The target was a cyclic nucleotide-binding domain-containing protein from Comamonadaceae.

Target sequence: MSEKLLGLALAFAHPIDPETPANALTDAQWAALAGYLVQIPLVEAEILFQRRRQERSLYFIETGRVHIHYENDKGAIRAALVSAGSLFGEASFLGNLPRQATAQVAAAGRAWQLSRLKFTELYTRQPDLALQIIQLAGTTLAQRARNARRRPAIA

Starting minibinder sequence: GKRSKALVQPLALFFLSGAKKAGLNAKDFLKEIKKYLSSKKAPKAFKKAFEEIEKVLSDEEIEEIAEIFLEVYREFKNNPKFVKAVNKQFEKFA

The two are predicted to dock like this:
Amino acid sequence: MSEKLLGLALAFAHPIDPETPANALTDAQWAALAGYLVQIPLVEAEILFQRRRQERSLYFIETGRVHIHYENDKGAIRAALVSAGSLFGEASFLGNLPRQATAQVAAAGRAWQLSRLKFTELYTRQPDLALQIIQLAGTTLAQRARNARRRPAIA
Amino acid sequence: GKRSKALVQPLALFFLSGAKKAGLNAKDFLKEIKKYLSSKKAPKAFKKAFEEIEKVLSDEEIEEIAEIFLEVYREFKNNPKFVKAVNKQFEKFA
């Protein structure tokens, strides 16, 4: 396992959110991914991206928490928290569409960014790993759609 | 957890495989998926996964997800290594 991403890999092996799939990548896959990720600090209250902006990076949370929020069609604010061991930004990353929500740091920590430029390099050089990233992002997208419907009913 | 991964992990592979066959739009994509799932050839795991998705997502939401995977397919369809990777992973679940 690459020492650079050891903390991230451990976070994804033991995600804080029990609904998040655990350990989606192998140790070898995390090591290979290390050259494509840029470390970013999570600074409390900082806006990472805004709804409707054209941004397509995918973010992996090692430590900290991020608040995802938007205003729905009825004007109500909808919000969710994404914690260590989870990713966010998956819809725009996959679908080439504007951000569907605003991402704001809720608790300080560390995240790792995969830009679309770096993903294009990953796809060219390691298409099997690129497919795994697409699968992880797509699984997260589907899980969050499922969870959004259940969470309002449970709360 | 692992239960969530087991239930939804085939979804991405399933949509990517359907996009390969569907041509141009999300409605055709979903039509082909539903046609395949109605056939005797569809593995039970895929039928179960789609039934679970339909319990929690509207047809409109499923179409939105399908359009996202059609965009992924359109971006990568001419890369034979990507196509091989999709087919290889699909065979693990079929």

All structures and binding outcomes described here were predicted by computer rather than measured.

The first mutant carried V56Y, in helix 3 of the binder. The starting design could not be placed reliably on the target, so the valine had no assignable partners. The mutant was expected to be a stronger binder and became the incumbent, the design on which further mutations were made. It adopted a defined pose, with Y56 lying against target R146 and forming a backbone hydrogen bond to R149. An aromatic ring probably offered the long arginine side chain a broader surface than valine could.

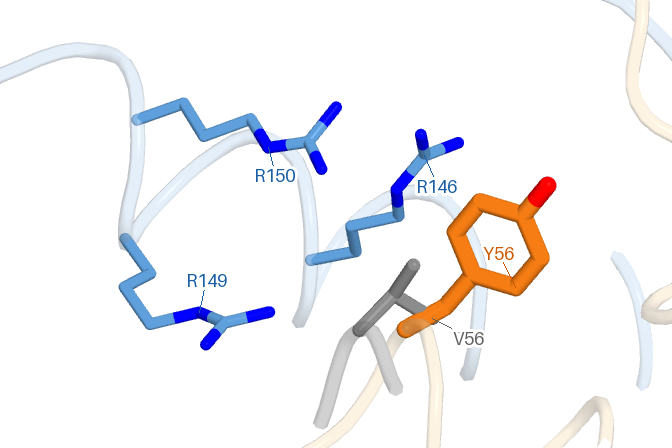
V56Y near target R146, R149 and R150, with the old binder overlaid on the new pose, the old side chain gray, the new one orange and target residues blue. The close-ups each come from a single predicted structure, whose polar contacts are dashed; the text goes by what most predictions agree on, which may be fewer bonds.

V72A shortened a helix 4 residue that rested against target L94. The mutation was computed to be unfavorable and was dropped. No reliable pose remained, which suggested that the methyl groups of valine supplied hydrophobic packing that alanine was too small to provide.

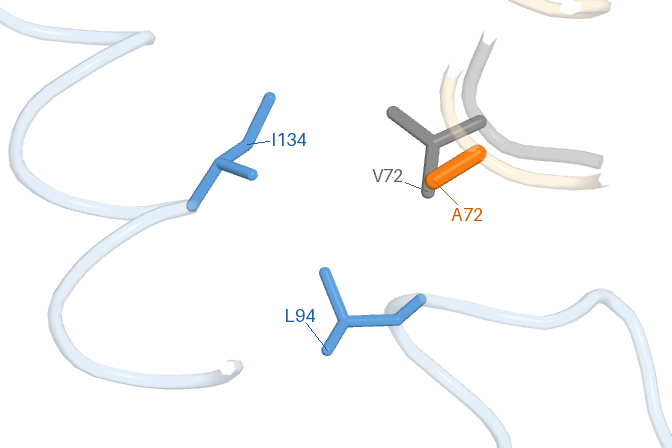
V72A beside target L94 and I134.

Y56F removed the hydroxyl from the binder ring that lay on target R146. This mutant performed about as well as the incumbent in silico, and tyrosine stayed. F56 preserved the R146 packing and the backbone hydrogen bond to R149, and also touched target Q143. At this stage, the ring seemed to matter more than its hydroxyl.

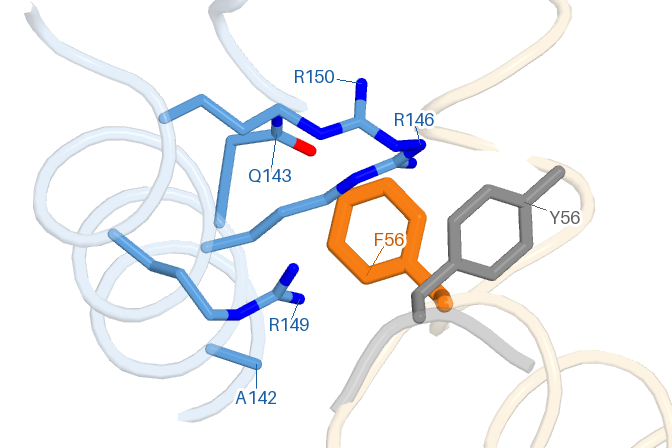
Y56F among target A142, Q143, R146, R149 and R150.

The next mutant combined Q9Y, in a loop, with E61D, I68W and E71H in helix 4. Binder Q9 had grazed target Q132, Q135 and T139, while E61 formed a salt bridge with R149, I68 nestled against L94, G95 and L141, and E71 brushed G95. The combination underperformed in silico and was set aside. It had no dependable pose. Tryptophan may have been too bulky for the isoleucine's site, or aspartate too short for the salt bridge, but neither was tested alone.

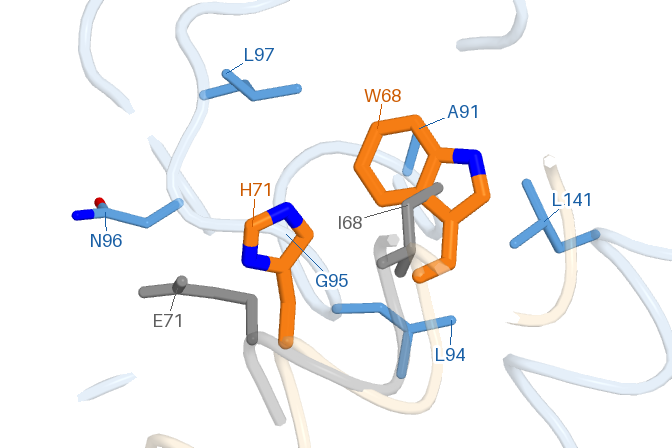
I68W and E71H near target A91, L94, G95, N96 and L141.

Y56V restored the original valine, alongside F76N in helix 4 and K81D and V86L in helix 5. In the incumbent, Y56 lay on target R146, F76 on F119 and Y123, K81 on P127, and V86 on L131. The mutant was expected to be a much weaker binder and was rejected. Its position on the target became uncertain. Undoing the earlier gain at position 56 probably contributed, as may putting a polar asparagine against the target's aromatic rings.

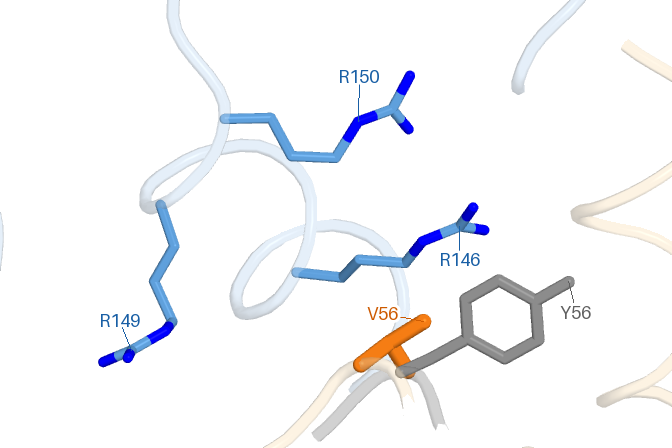
Y56V beside target R146, R149 and R150.

Loop mutations V8N and L57F were then paired with F69M in helix 4 and F93Y in helix 5. Binder V8 had contacted target T139, L57 had met R146, and F69 had covered I134 and G138, whereas F93 had no consistent partner. This set was computed to be highly favorable and became the incumbent.

F57 now reached target A142 as well as R146. Its neighbor Y56 gained a hydrogen bond to target Q143 and backbone hydrogen bonds to R146 and R150. Elsewhere, N8 only grazed target A22, M69 lightly touched L94, I134 and G138, and Y93 remained without a steady contact. A better seating of the adjacent aromatic residues around R146 was a plausible explanation, although no single mutation could be credited.

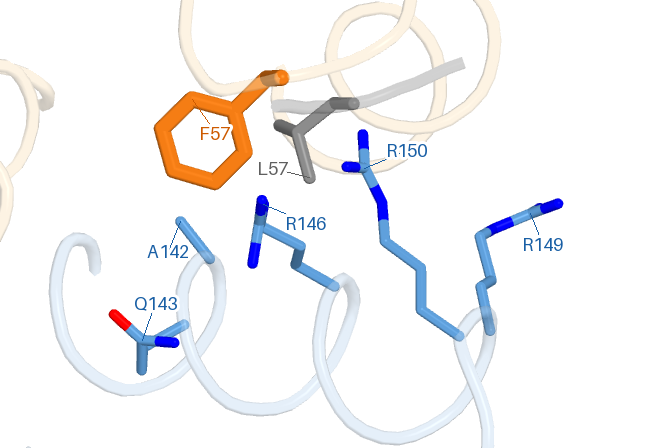
L57F among target A142, Q143, R146, R149 and R150.

A12E, in helix 1, came together with F57R, I68V and F76N. Binder A12 had sat against target I134 and Q135, with a backbone hydrogen bond to the latter. F57 had contacted target A142 and R146, I68 had met L94 and L141, and F76 had leaned on F119 and Y123. The mutant underperformed the incumbent by a wide margin in silico and was discarded. No clear pose emerged. Each change had a possible cost: a charge in a tight space at 12, repulsion between arginines at 57, and reduced hydrophobic packing at 68 and 76.

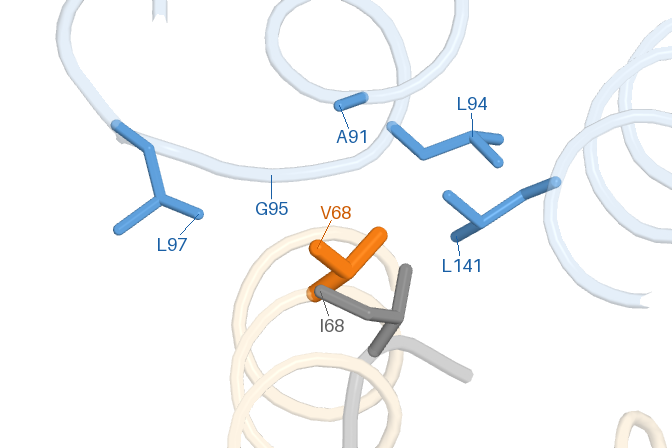
I68V near target A91, L94, G95, L97 and L141.

L11S and M69L altered helices 1 and 4. Binder L11 had rested on target T139 and made a backbone hydrogen bond to Q135, while M69 skimmed L94, I134 and G138. The pair was computed to be strongly unfavorable, and the incumbent stood. The mutant could not be placed with confidence. Serine may have given up useful nonpolar contact, and branched leucine may have fitted less easily than flexible methionine.

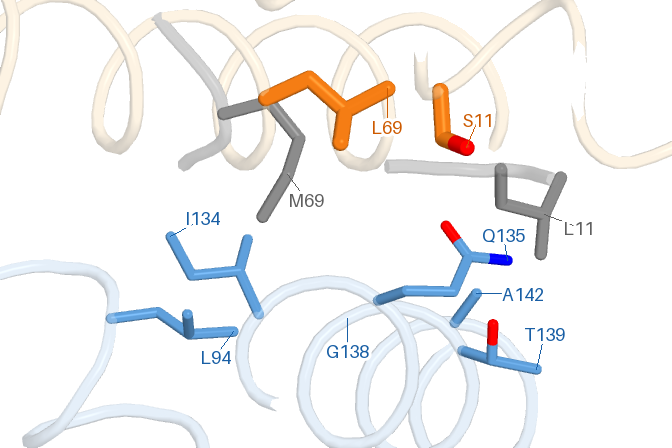
L11S and M69L overlaid on the earlier pose, near target L94, I134, Q135, G138 and T139.

Y56T, made alone, replaced the binder tyrosine that lay on target R146, hydrogen-bonded to Q143 and made backbone hydrogen bonds to R146 and R150. The result was expected to be a far weaker binder and was not kept. T56 still touched R146, but those hydrogen bonds disappeared, and binder E61 lost both its packing on R146 and its salt bridge with R150. The large ring thus appeared to organize a wider network that a short, branched side chain could not support.

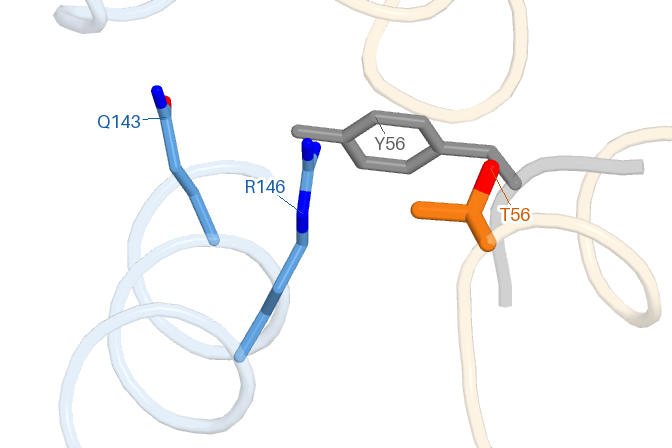
Y56T beside target Q143 and R146.

R3Y and A85L changed opposite ends of the binder sequence. Loop residue R3 had contacted target A22 and hydrogen-bonded to the backbone of T20, while A85, in helix 5, only just reached target P127, D128 and L131. This mutant outperformed the incumbent in silico and replaced it. L85 settled against P127 and L131, whereas Y3 merely brushed A22. Binder Y56 lost its backbone hydrogen bond to target R150, and binder N79 its contact with Y123. Fuller hydrophobic packing by leucine may have outweighed these losses, though its effect was not separated from that of R3Y.

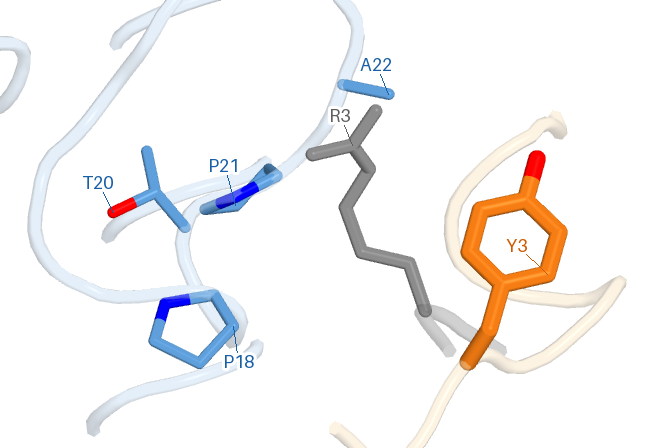
R3Y near target P18, T20, P21 and A22.

On this new incumbent, Y56T was combined with V86I. Y56 had retained its packing on target R146 and its hydrogen bonds with Q143 and R146, and V86 lay against target L131. The mutations were computed to be very unfavorable and were left behind. There was no trustworthy pose to inspect. Given its earlier effect, Y56T could have explained the decline, so little was learned about isoleucine at 86.

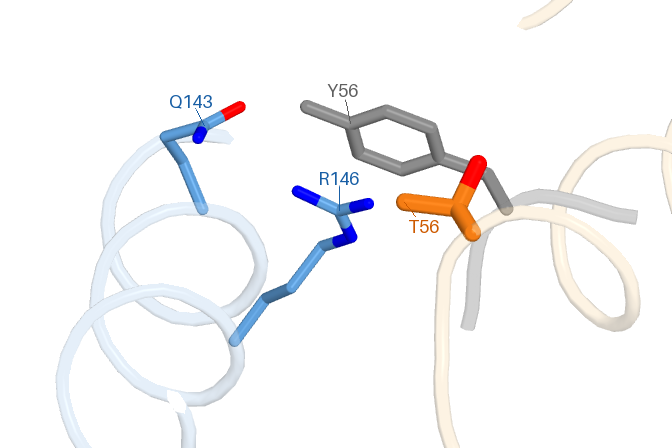
Y56T overlaid on the earlier pose, beside target Q143 and R146.

Another mutant joined Y56T to N8V, restoring the original loop residue. Binder N8 had no persistent target contact, while Y56 engaged target Q143 and R146. In silico, this mutant badly underperformed the incumbent, which was retained. Again no pose was reliable. Valine at 8 had been compatible with a defined pose earlier, making the loss of the ring the likelier cause.

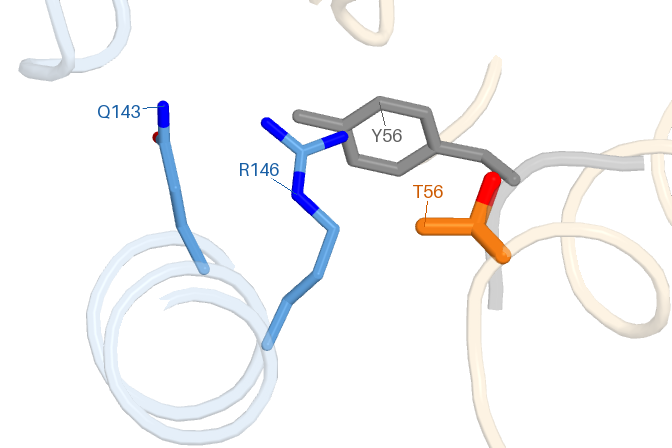
Y56T, from the mutant also carrying N8V, with target Q143 and R146.

A12E was next tried with E61F and E75D in helix 4 and F82L in helix 5. Binder A12 had adjoined target I134 and Q135, and E61 had lain along R146 and R149 while forming a salt bridge with R150. E75 had paired with target R116, and F82 had rested on Y123. The mutant was expected to be a much weaker binder and was not carried forward.

Its pose shifted. E12 only grazed target Q135 and T139, F61 met A145, and L82 moved to L131, while D75 kept the R116 salt bridge. Binder S4, L7 and L11 picked up contacts with target Q143, R146 and A142, respectively, but Y56 lost its backbone hydrogen bond to R146 and binder Q89 its hydrogen bond to D128. Removing an acid from the arginine cluster while adding one beside hydrophobic I134 may have displaced the binder.

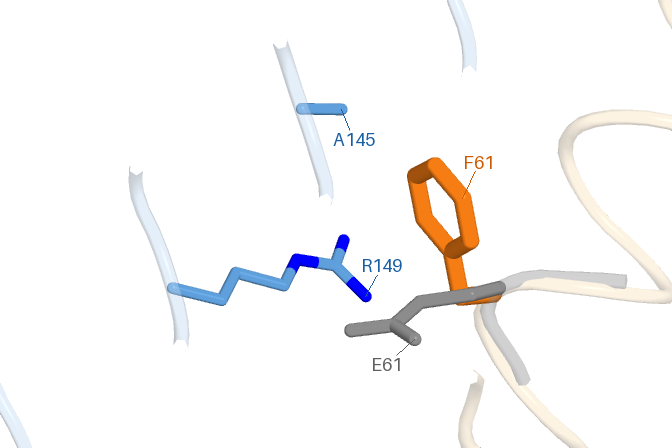
E61F near target A145 and R149, with the old binder overlaid on the new pose.

E64P and E71K both replaced glutamates in helix 4. E64 had touched target A145 and formed a salt bridge with R149, while E71 skimmed G95 and N96. The pair was computed to be markedly unfavorable, leaving the incumbent in place. P64 made no lasting contact, although K71 leaned on G95 and binder N79 regained target Y123. Binder L11 also lost target T139, and Q89 lost its bond to D128. Proline was the more obvious suspect, since it removed a salt bridge and tends to disrupt helices, but the charge reversal at 71 could have contributed.

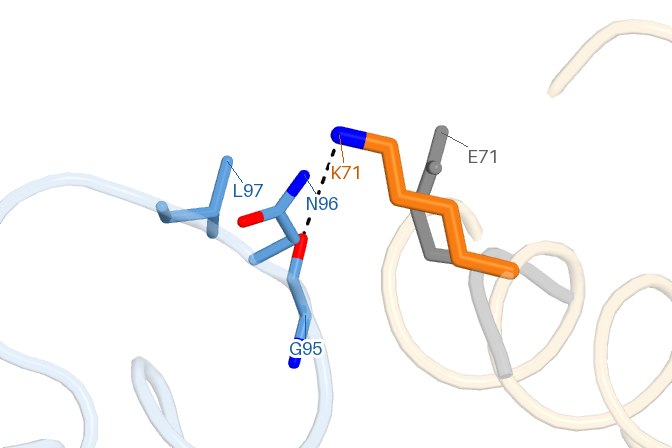
E71K beside target G95, N96 and L97.

A12E and F82L were also combined with F57Y and V72L. Binder A12 had contacted target I134 and Q135, F57 had covered A142 and R146, V72 had met L94, and F82 had met Y123. The mutant greatly underperformed in silico and was rejected. With no convincing pose, contacts could not explain the result. Every mutant containing A12E had fared much worse, hinting that this site needed a small, uncharged residue, though A12E was never made alone.

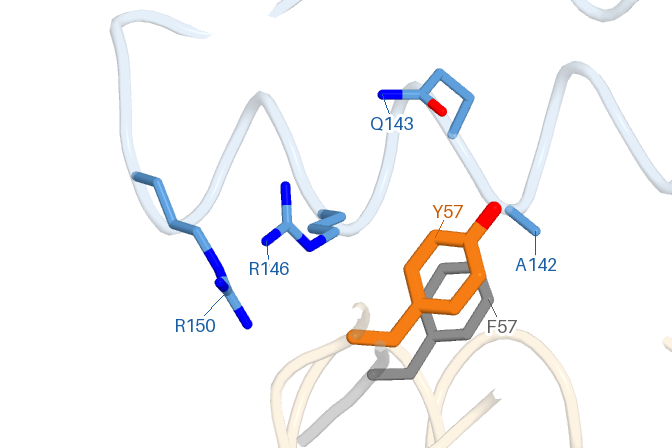
F57Y overlaid on the earlier pose, near target A142, Q143, R146 and R150.

The best design overall therefore carried R3Y, V8N, Y56 in place of the original valine, L57F, F69M, A85L and F93Y. It had a confidently predicted interface and was expected to be a far stronger binder than the starting design.

Final sequence: GKYSKALNQPLALFFLSGAKKAGLNAKDFLKEIKKYLSSKKAPKAFKKAFEEIEKYFSDEEIEEIAEIMLEVYREFKNNPKFVKLVNKQFEKYA

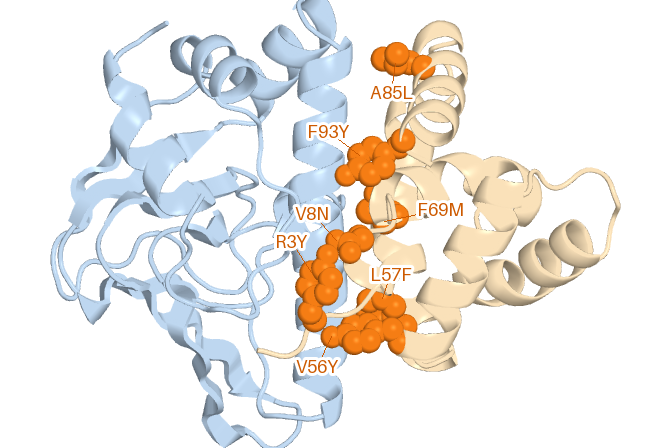
The final complex, with the target pale blue, the binder pale orange and side chains that differ from the start shown as orange spheres.

Taken together, the predictions favored aromatic and acidic side chains around the target's R146, R149 and R150. The clearest preference was for a ring at binder position 56, where tyrosine surpassed valine and threonine, and phenylalanine roughly matched it in an early design. Phenylalanine at 57 and salt-bridging glutamates at 61 and 64 completed this region, though their support came from contacts and combined mutations.

Elsewhere, the favored interface was mostly hydrophobic. Binder L7 and L11 lay on target T139, a small A12 against I134 and Q135, I65 on A142, and I68 and V72 on L94. The binder's aromatic F76 and F82 met target Y123, and its aliphatic L85 and V86 covered L131. Polar links ran from binder E75 to target R116 and from Q89 to D128.

The predictions argued directly against losing the ring at 56 or shrinking V72 to alanine. Less directly, they argued against a charge at 12 or 57, small polar residues at 11 or 76, a very bulky residue at 68, proline in helix 4, and removal of the glutamates facing the target's arginines.